# Substitutions in an antibody Fv against a Microbacterium ACT domain-containing protein

The starting design is an antibody Fv that sits across two helices and the adjoining loops of its target, an ACT domain-containing protein from Microbacterium. Every structure and effect on binding described here is a prediction, presumably a reasonable one, and none is a measurement.

Target sequence: MSAHVVEVVITGHLGPTLSCALDRYDVADRDDGTTSITGLLEDRSELRGLLGVLDDLDIEVVSVNRVTPA

Starting design: VH: QVQLVQSGAEVKKPGASVKVSCKASGYTFTDHAINWVRQAPGQGLEWIGVISSRRGESWLDQKFKDRVTITVDKSTSTAYMELSSLRSEDTAVYYCARPSLSHGGMAYWGQGTLVTVSS VL: EIVLTQSPATLSLSPGERATLSCRASESLKSNYISLVNWFQQKPGQPPKLLIHAASKLVSGVPSRFSGSGSGTDFTLTISSLEPEDFAVYFCQQVGPNSATFGGGTKVEIK

This is the structural model for those sequences.
Amino acid sequence: MSAHVVEVVITGHLGPTLSCALDRYDVADRDDGTTSITGLLEDRSELRGLLGVLDDLDIEVVSVNRVTPA
Amino acid sequence: QVQLVQSGAEVKKPGASVKVSCKASGYTFTDHAINWVRQAPGQGLEWIGVISSRRGESWLDQKFKDRVTITVDKSTSTAYMELSSLRSEDTAVYYCARPSLSHGGMAYWGQGTLVTVSS
Amino acid sequence: EIVLTQSPATLSLSPGERATLSCRASESLKSNYISLVNWFQQKPGQPPKLLIHAASKLVSGVPSRFSGSGSGTDFTLTISSLEPEDFAVYFCQQVGPNSATFGGGTKVEIK
Repeated sequence: MSAHVVEVVITGHLGPTLSCALDRYDVADRDDGTTSITGLLEDRSELRGLLGVLDDLDIEVVSVNRVTPA
Repeated sequence: QVQLVQSGAEVKKPGASVKVSCKASGYTFTDHAINWVRQAPGQGLEWIGVISSRRGESWLDQKFKDRVTITVDKSTSTAYMELSSLRSEDTAVYYCARPSLSHGGMAYWGQGTLVTVSS
Repeated sequence: EIVLTQSPATLSLSPGERATLSCRASESLKSNYISLVNWFQQKPGQPPKLLIHAASKLVSGVPSRFSGSGSGTDFTLTISSLEPEDFAVYFCQQVGPNSATFGGGTKVEIK
């Protein structure tokens, strides 16, 4: 895929200590008990890398969406 | 290859401050946070805190909140940990550590900096 | 504050024996917060070496004789058959939302 802003939503909250493991992304805990991880991804291999980190952390992914520019 | 090279050993008197540096190489510095961990002689590991190298925001263990400052200098790819009001029980090896890209655990460690606090 | 209690403090064994190391957390984190348990090996004069992440996932390059298990508050590191290089100190670590607490360590020493 071309470079796009992608949002990955996970179940649970990371808090500041764990958010630093994802330091190159914008991480926001949400009111519904999920967390959004947002960043510019240059290609599919970067997305696979992020999903791999989440899997290694035993984190459940809720959704992966392309974010439309405002 | 990822390397974290720390500043040399320090000997300090009680009440002084110490600032330990951790120079990173082999990766994009702003992609990964830096943790600080210490170990007193013959004792276990104690987490001090973590800093976002991209944002410069830090989070500290409550024990260190009032005495530790963690900073980064992006232009030199270096993290710093300063501990003030030193006591003899602060004698320890101080480590910096970075998470692994693949699993987020602290896989890359500096060589350690011995800080000795003696009167 | 979460406290990690490792037991035993010292485990005296011979090469070829099975080592079982325990790590107990004083409480589980709230259901909305993610918590991770890691295991480290440390030899004298060296920084810690990460062996296991996410309680049970083996780090690349770590021998398969190492395994981790557990959930909630009780976690275990197992070394199925001790090699001479495995005599070291082992630390568990819990990474939570506001802290990354280490246990007190278990020293595995030659009998």

Binder residues carry the prefix H: for the heavy chain or L: for the light chain, and target residues have none. Numbering is sequential along each chain and follows no antibody scheme.

CDR-H2 faces a charged patch, where H:S52, H:S53, H:R54 and H:R55 surround D23 and both arginines pair with D26. Nearby, H:D31 pairs with R24, while H:A33, H:V50 and H:W59 enclose C20. The light chain hydrogen-bonds to H13 and T17, covers the nonpolar L18, L57 and I59, and reaches D56.

## H:A33K

H:A33K is inferior to the starting design by the score. The CDR-H1 alanine rests against C20, whereas the lysine design cannot be placed with confidence. A long, charged side chain probably fits poorly in a space suited to a methyl group. The starting design remains the working design, the one on which new substitutions are made.

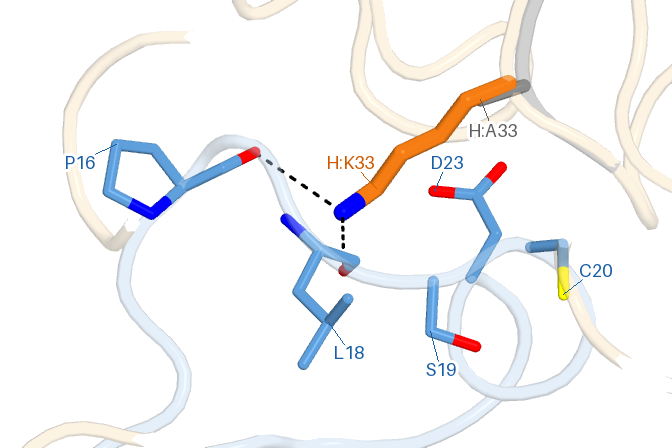
H:A33K with the old side chain in gray, the new one in orange, and target residues including C20 and D23 in blue. Dashes in these pictures mark polar contacts in a single prediction; some don't hold up in repeat predictions, and the text doesn't count them.

## H:R55T

The score is essentially unchanged by H:R55T, which is not kept. The arginine forms salt bridges with D23 and D26 and a hydrogen bond to the Y25 backbone, while threonine holds no consistent contact. L:H53 also loses touch with D56. Neighboring H:R54 may supply enough positive charge for this acidic patch.

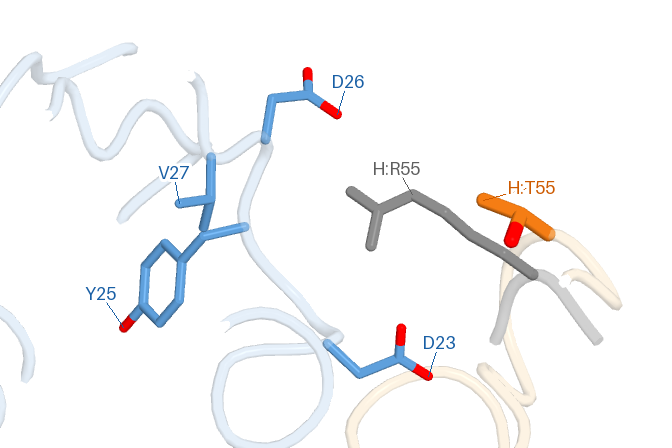
H:R55T with target residues D23, Y25, D26 and V27.

## H:T30K

H:T30K scores level with the working design and is set aside. Either residue only grazes D23 from CDR-H1. The salt bridges from H:D31 to R24 and from H:R54 to D26 disappear without evident cost, suggesting that neither is decisive.

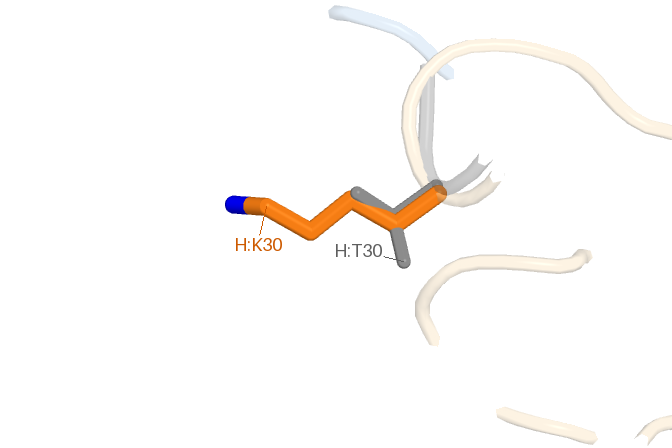
H:T30K, with the old binder overlaid on the new pose and no target residue near enough to draw.

## L:A54F

L:A54F makes no appreciable difference to the score and is not adopted. In CDR-L2, alanine lies just within reach of D56 and L57, and phenylalanine settles against V53 and L57. However, L:H53 loses its contacts with D56, which may offset the added nonpolar packing.

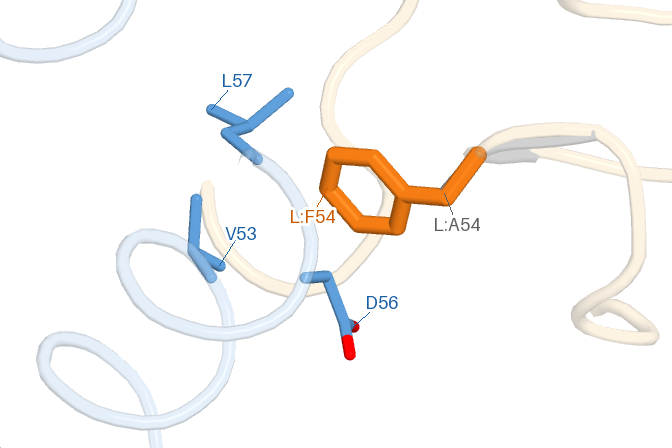
L:A54F with target residues V53, D56 and L57, the old binder overlaid on the new pose.

## H:R54Y

With H:R54Y the score stays about the same, so arginine remains. Tyrosine preserves the packing against D23 and R24 and the hydrogen bond from its own backbone to D23. It gives up the D26 salt bridge and the bonds to the target backbone, and H:R55 stops pairing with D23. As with H:R55T, one arginine appears dispensable, perhaps because water competes for exposed charges.

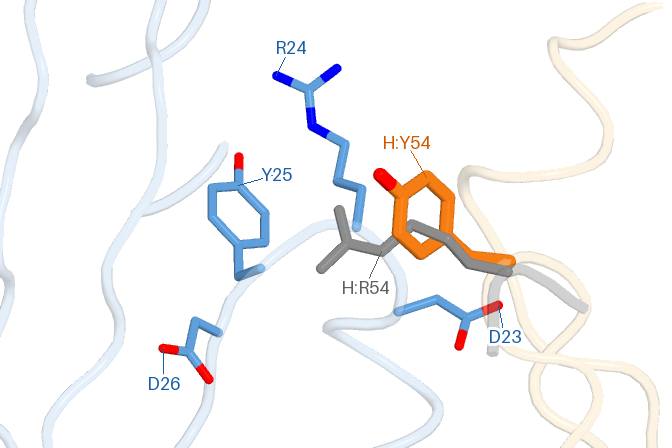
H:R54Y with target residues D23, R24, Y25 and D26.

## H:L101F

H:L101F is neither superior nor inferior by the score, and is left out. The CDR-H3 leucine only brushes V53, while the aromatic ring lies against R24, G49 and V53. The contacts do not explain why this broader footprint brings no gain.

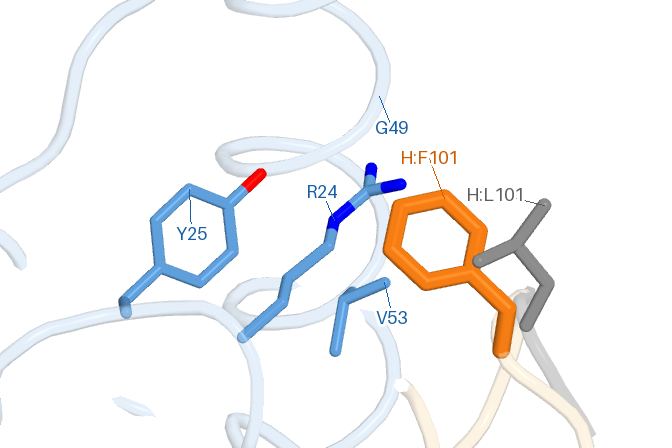
H:L101F with target residues R24, Y25, G49 and V53.

## H:S52V

By the score, H:S52V is inferior, and serine stays. Its hydroxyl hydrogen-bonds to D23, whereas the valine design yields no reliable pose. Valine cannot make that bond, and its branched, nonpolar side chain plausibly crowds the carboxylate.

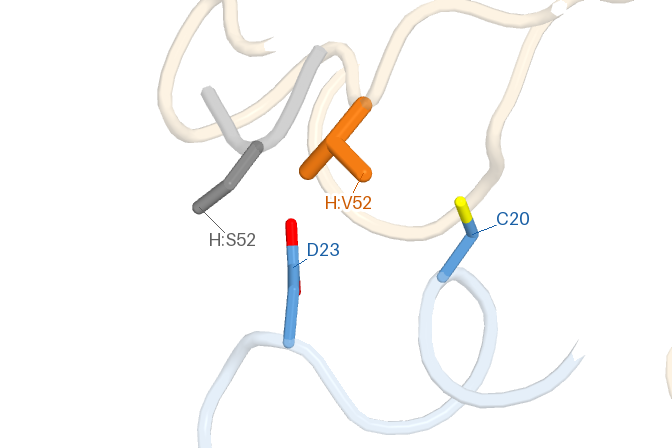
H:S52V with target residues C20 and D23.

## H:S102H

H:S102H scores on a par with the working design and is not retained. Serine and histidine both skim G52, V53 and D56, so the larger side chain finds no firm partner at this CDR-H3 position.

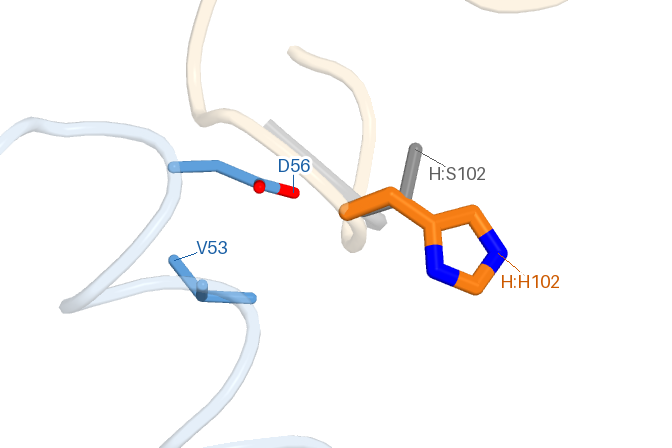
H:S102H with target residues V53 and D56.

## H:G104L

H:G104L is superior by the score and becomes the working design. The CDR-H3 glycine has no persistent target contact, but leucine packs against A21 and V53, which belong to different helices. Filling the nonpolar space between them is a likely source of the gain.

Other contacts shift too. H:L101 now meets R24, H:D31 trades its R24 salt bridge for a backbone hydrogen bond, and L:N32 loses its backbone bond with H13.

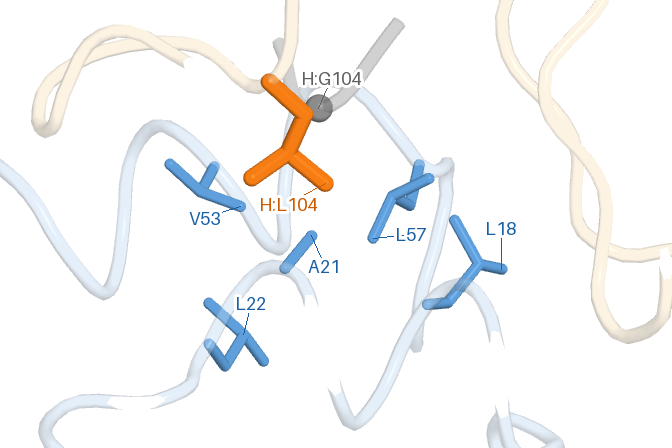
H:G104L with target residues L18, A21, L22, V53 and L57.

## H:S102R

Added to the design carrying H:G104L, H:S102R leaves the score much as it was and is dropped. Serine's faint contacts with V53 and D56 give way to similarly faint ones with S45, G49 and V53. Together with the histidine result, this suggests that the position contributes little.

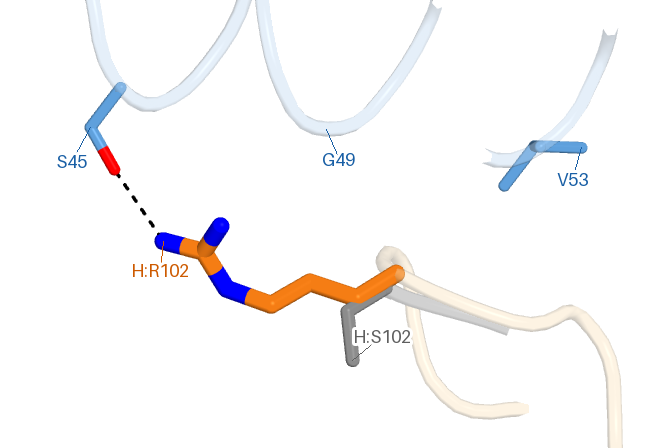
H:S102R with target residues S45, G49 and V53.

## L:I34T

L:I34T is comparable to the working design by the score and is not carried forward. The CDR-L1 isoleucine rests on L18, whereas threonine rests on L57. Exchanging one leucine partner for another may be a roughly even trade.

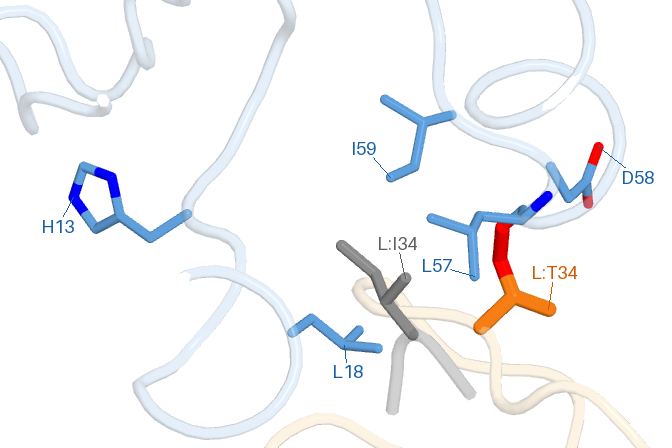
L:I34T with target residues including H13, L18, L57 and I59.

## L:N98T

The score hardly moves with L:N98T, so asparagine stays. This CDR-L3 residue makes only glancing contact with P16 and T17. Threonine packs against P16 and bonds to T17 through its backbone, but these additions bring no predicted benefit, for reasons the contacts leave open.

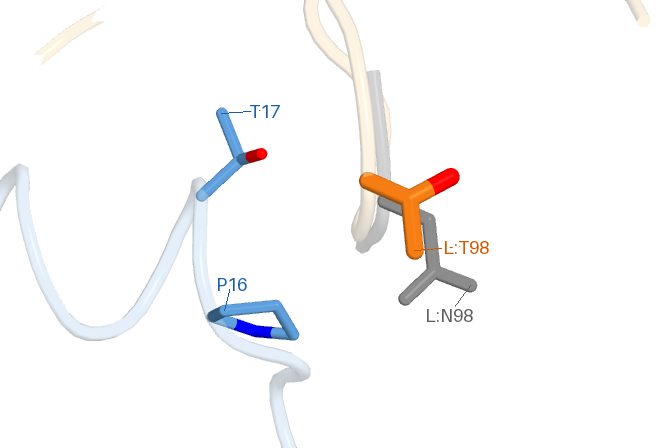
L:N98T with target residues P16 and T17.

## L:G96P

L:G96P is far superior by the score and joins H:G104L in the working design. Direct contact does not explain this, since glycine only grazes T17 and L18, and proline only T17. Elsewhere, H:A33 gains packing with D23, H:W47 with T17 and H:L101 with L22, while L:K57 loses a salt bridge with D56.

Proline restricts a backbone that glycine leaves flexible. It may therefore hold CDR-L3 in a shape that seats both chains more closely around the helix bearing T17.

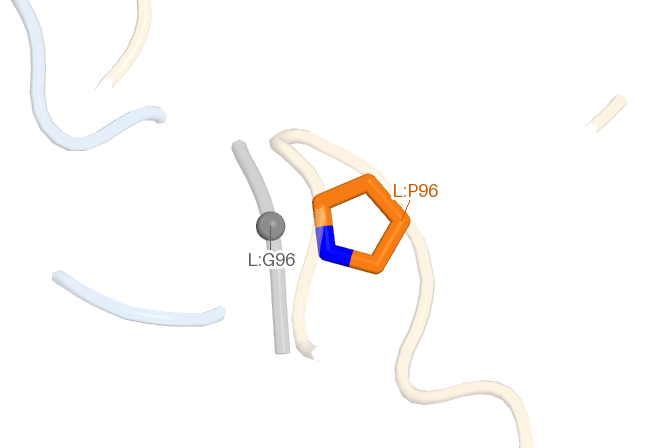
L:G96P, with the old binder overlaid on the new pose and no target residue near enough to draw.

## H:M106F

H:M106F is far inferior to the new working design by the score and is rejected. Neither residue has a stable target contact from this CDR-H3 position. Even so, H:L101 and H:L104 both lose L22 and L:N32 loses its backbone bond with H13, although the L:K57 salt bridge returns. A rigid ring replacing flexible methionine may disturb the internal packing that supports the loop.

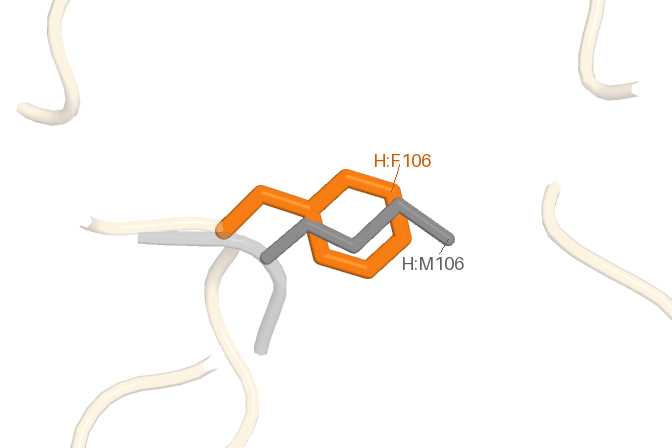
H:M106F, with no target residue near enough to draw.

## H:V50A

H:V50A gives an inferior design by the score, and valine is kept. Valine packs against C20 from CDR-H2, whereas alanine scarcely reaches it, and L:I34 also loses contact with G12. The shorter side chain probably leaves a gap in the nonpolar enclosure around the cysteine.

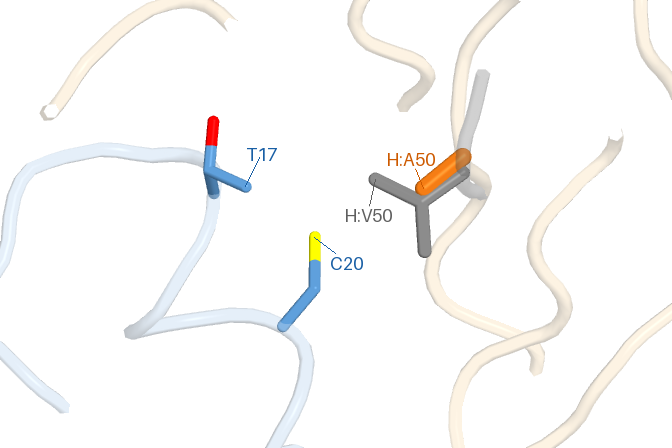
H:V50A with target residues T17 and C20.

## The final design: H:G104L with L:G96P

The best design combines H:G104L and L:G96P. It is far superior to the starting design by the score, and its interface is predicted with moderate confidence.

Final design: VH: QVQLVQSGAEVKKPGASVKVSCKASGYTFTDHAINWVRQAPGQGLEWIGVISSRRGESWLDQKFKDRVTITVDKSTSTAYMELSSLRSEDTAVYYCARPSLSHLGMAYWGQGTLVTVSS VL: EIVLTQSPATLSLSPGERATLSCRASESLKSNYISLVNWFQQKPGQPPKLLIHAASKLVSGVPSRFSGSGSGTDFTLTISSLEPEDFAVYFCQQVPPNSATFGGGTKVEIK

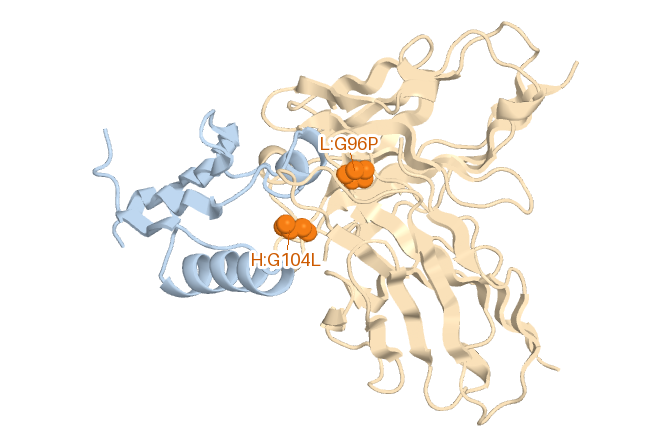
The whole final complex, with the target in pale blue, the binder in pale orange, and the side chains introduced by H:G104L and L:G96P as orange spheres.

## What this target wants from a binder

The predictions favor close nonpolar packing around the helix from P16 to A21. Leucine at H:104 spans L18, A21, L22 and V53, while C20 is covered by small H:A33, medium-sized H:V50 and aromatic H:W59. Loop support appears important as well, with proline favored at L:96 and methionine preferred to phenylalanine at H:106.

Among polar contacts, the small hydroxyl side chain of H:S52 beside D23 has the clearest support. Light-chain backbone bonds to H13 and T17 and the packing of L:L36 against L18 and L57 also feature in the modelled interface, though their contributions are not isolated. Either CDR-H2 arginine can be replaced singly at little predicted cost, and larger side chains at H:30, H:101, H:102 and L:54 add no clear benefit.

The predictions argue against a long, charged residue at H:33, trimming H:V50, removing the hydroxyl at H:52 in favor of a branched nonpolar group, and aromatic bulk at H:106.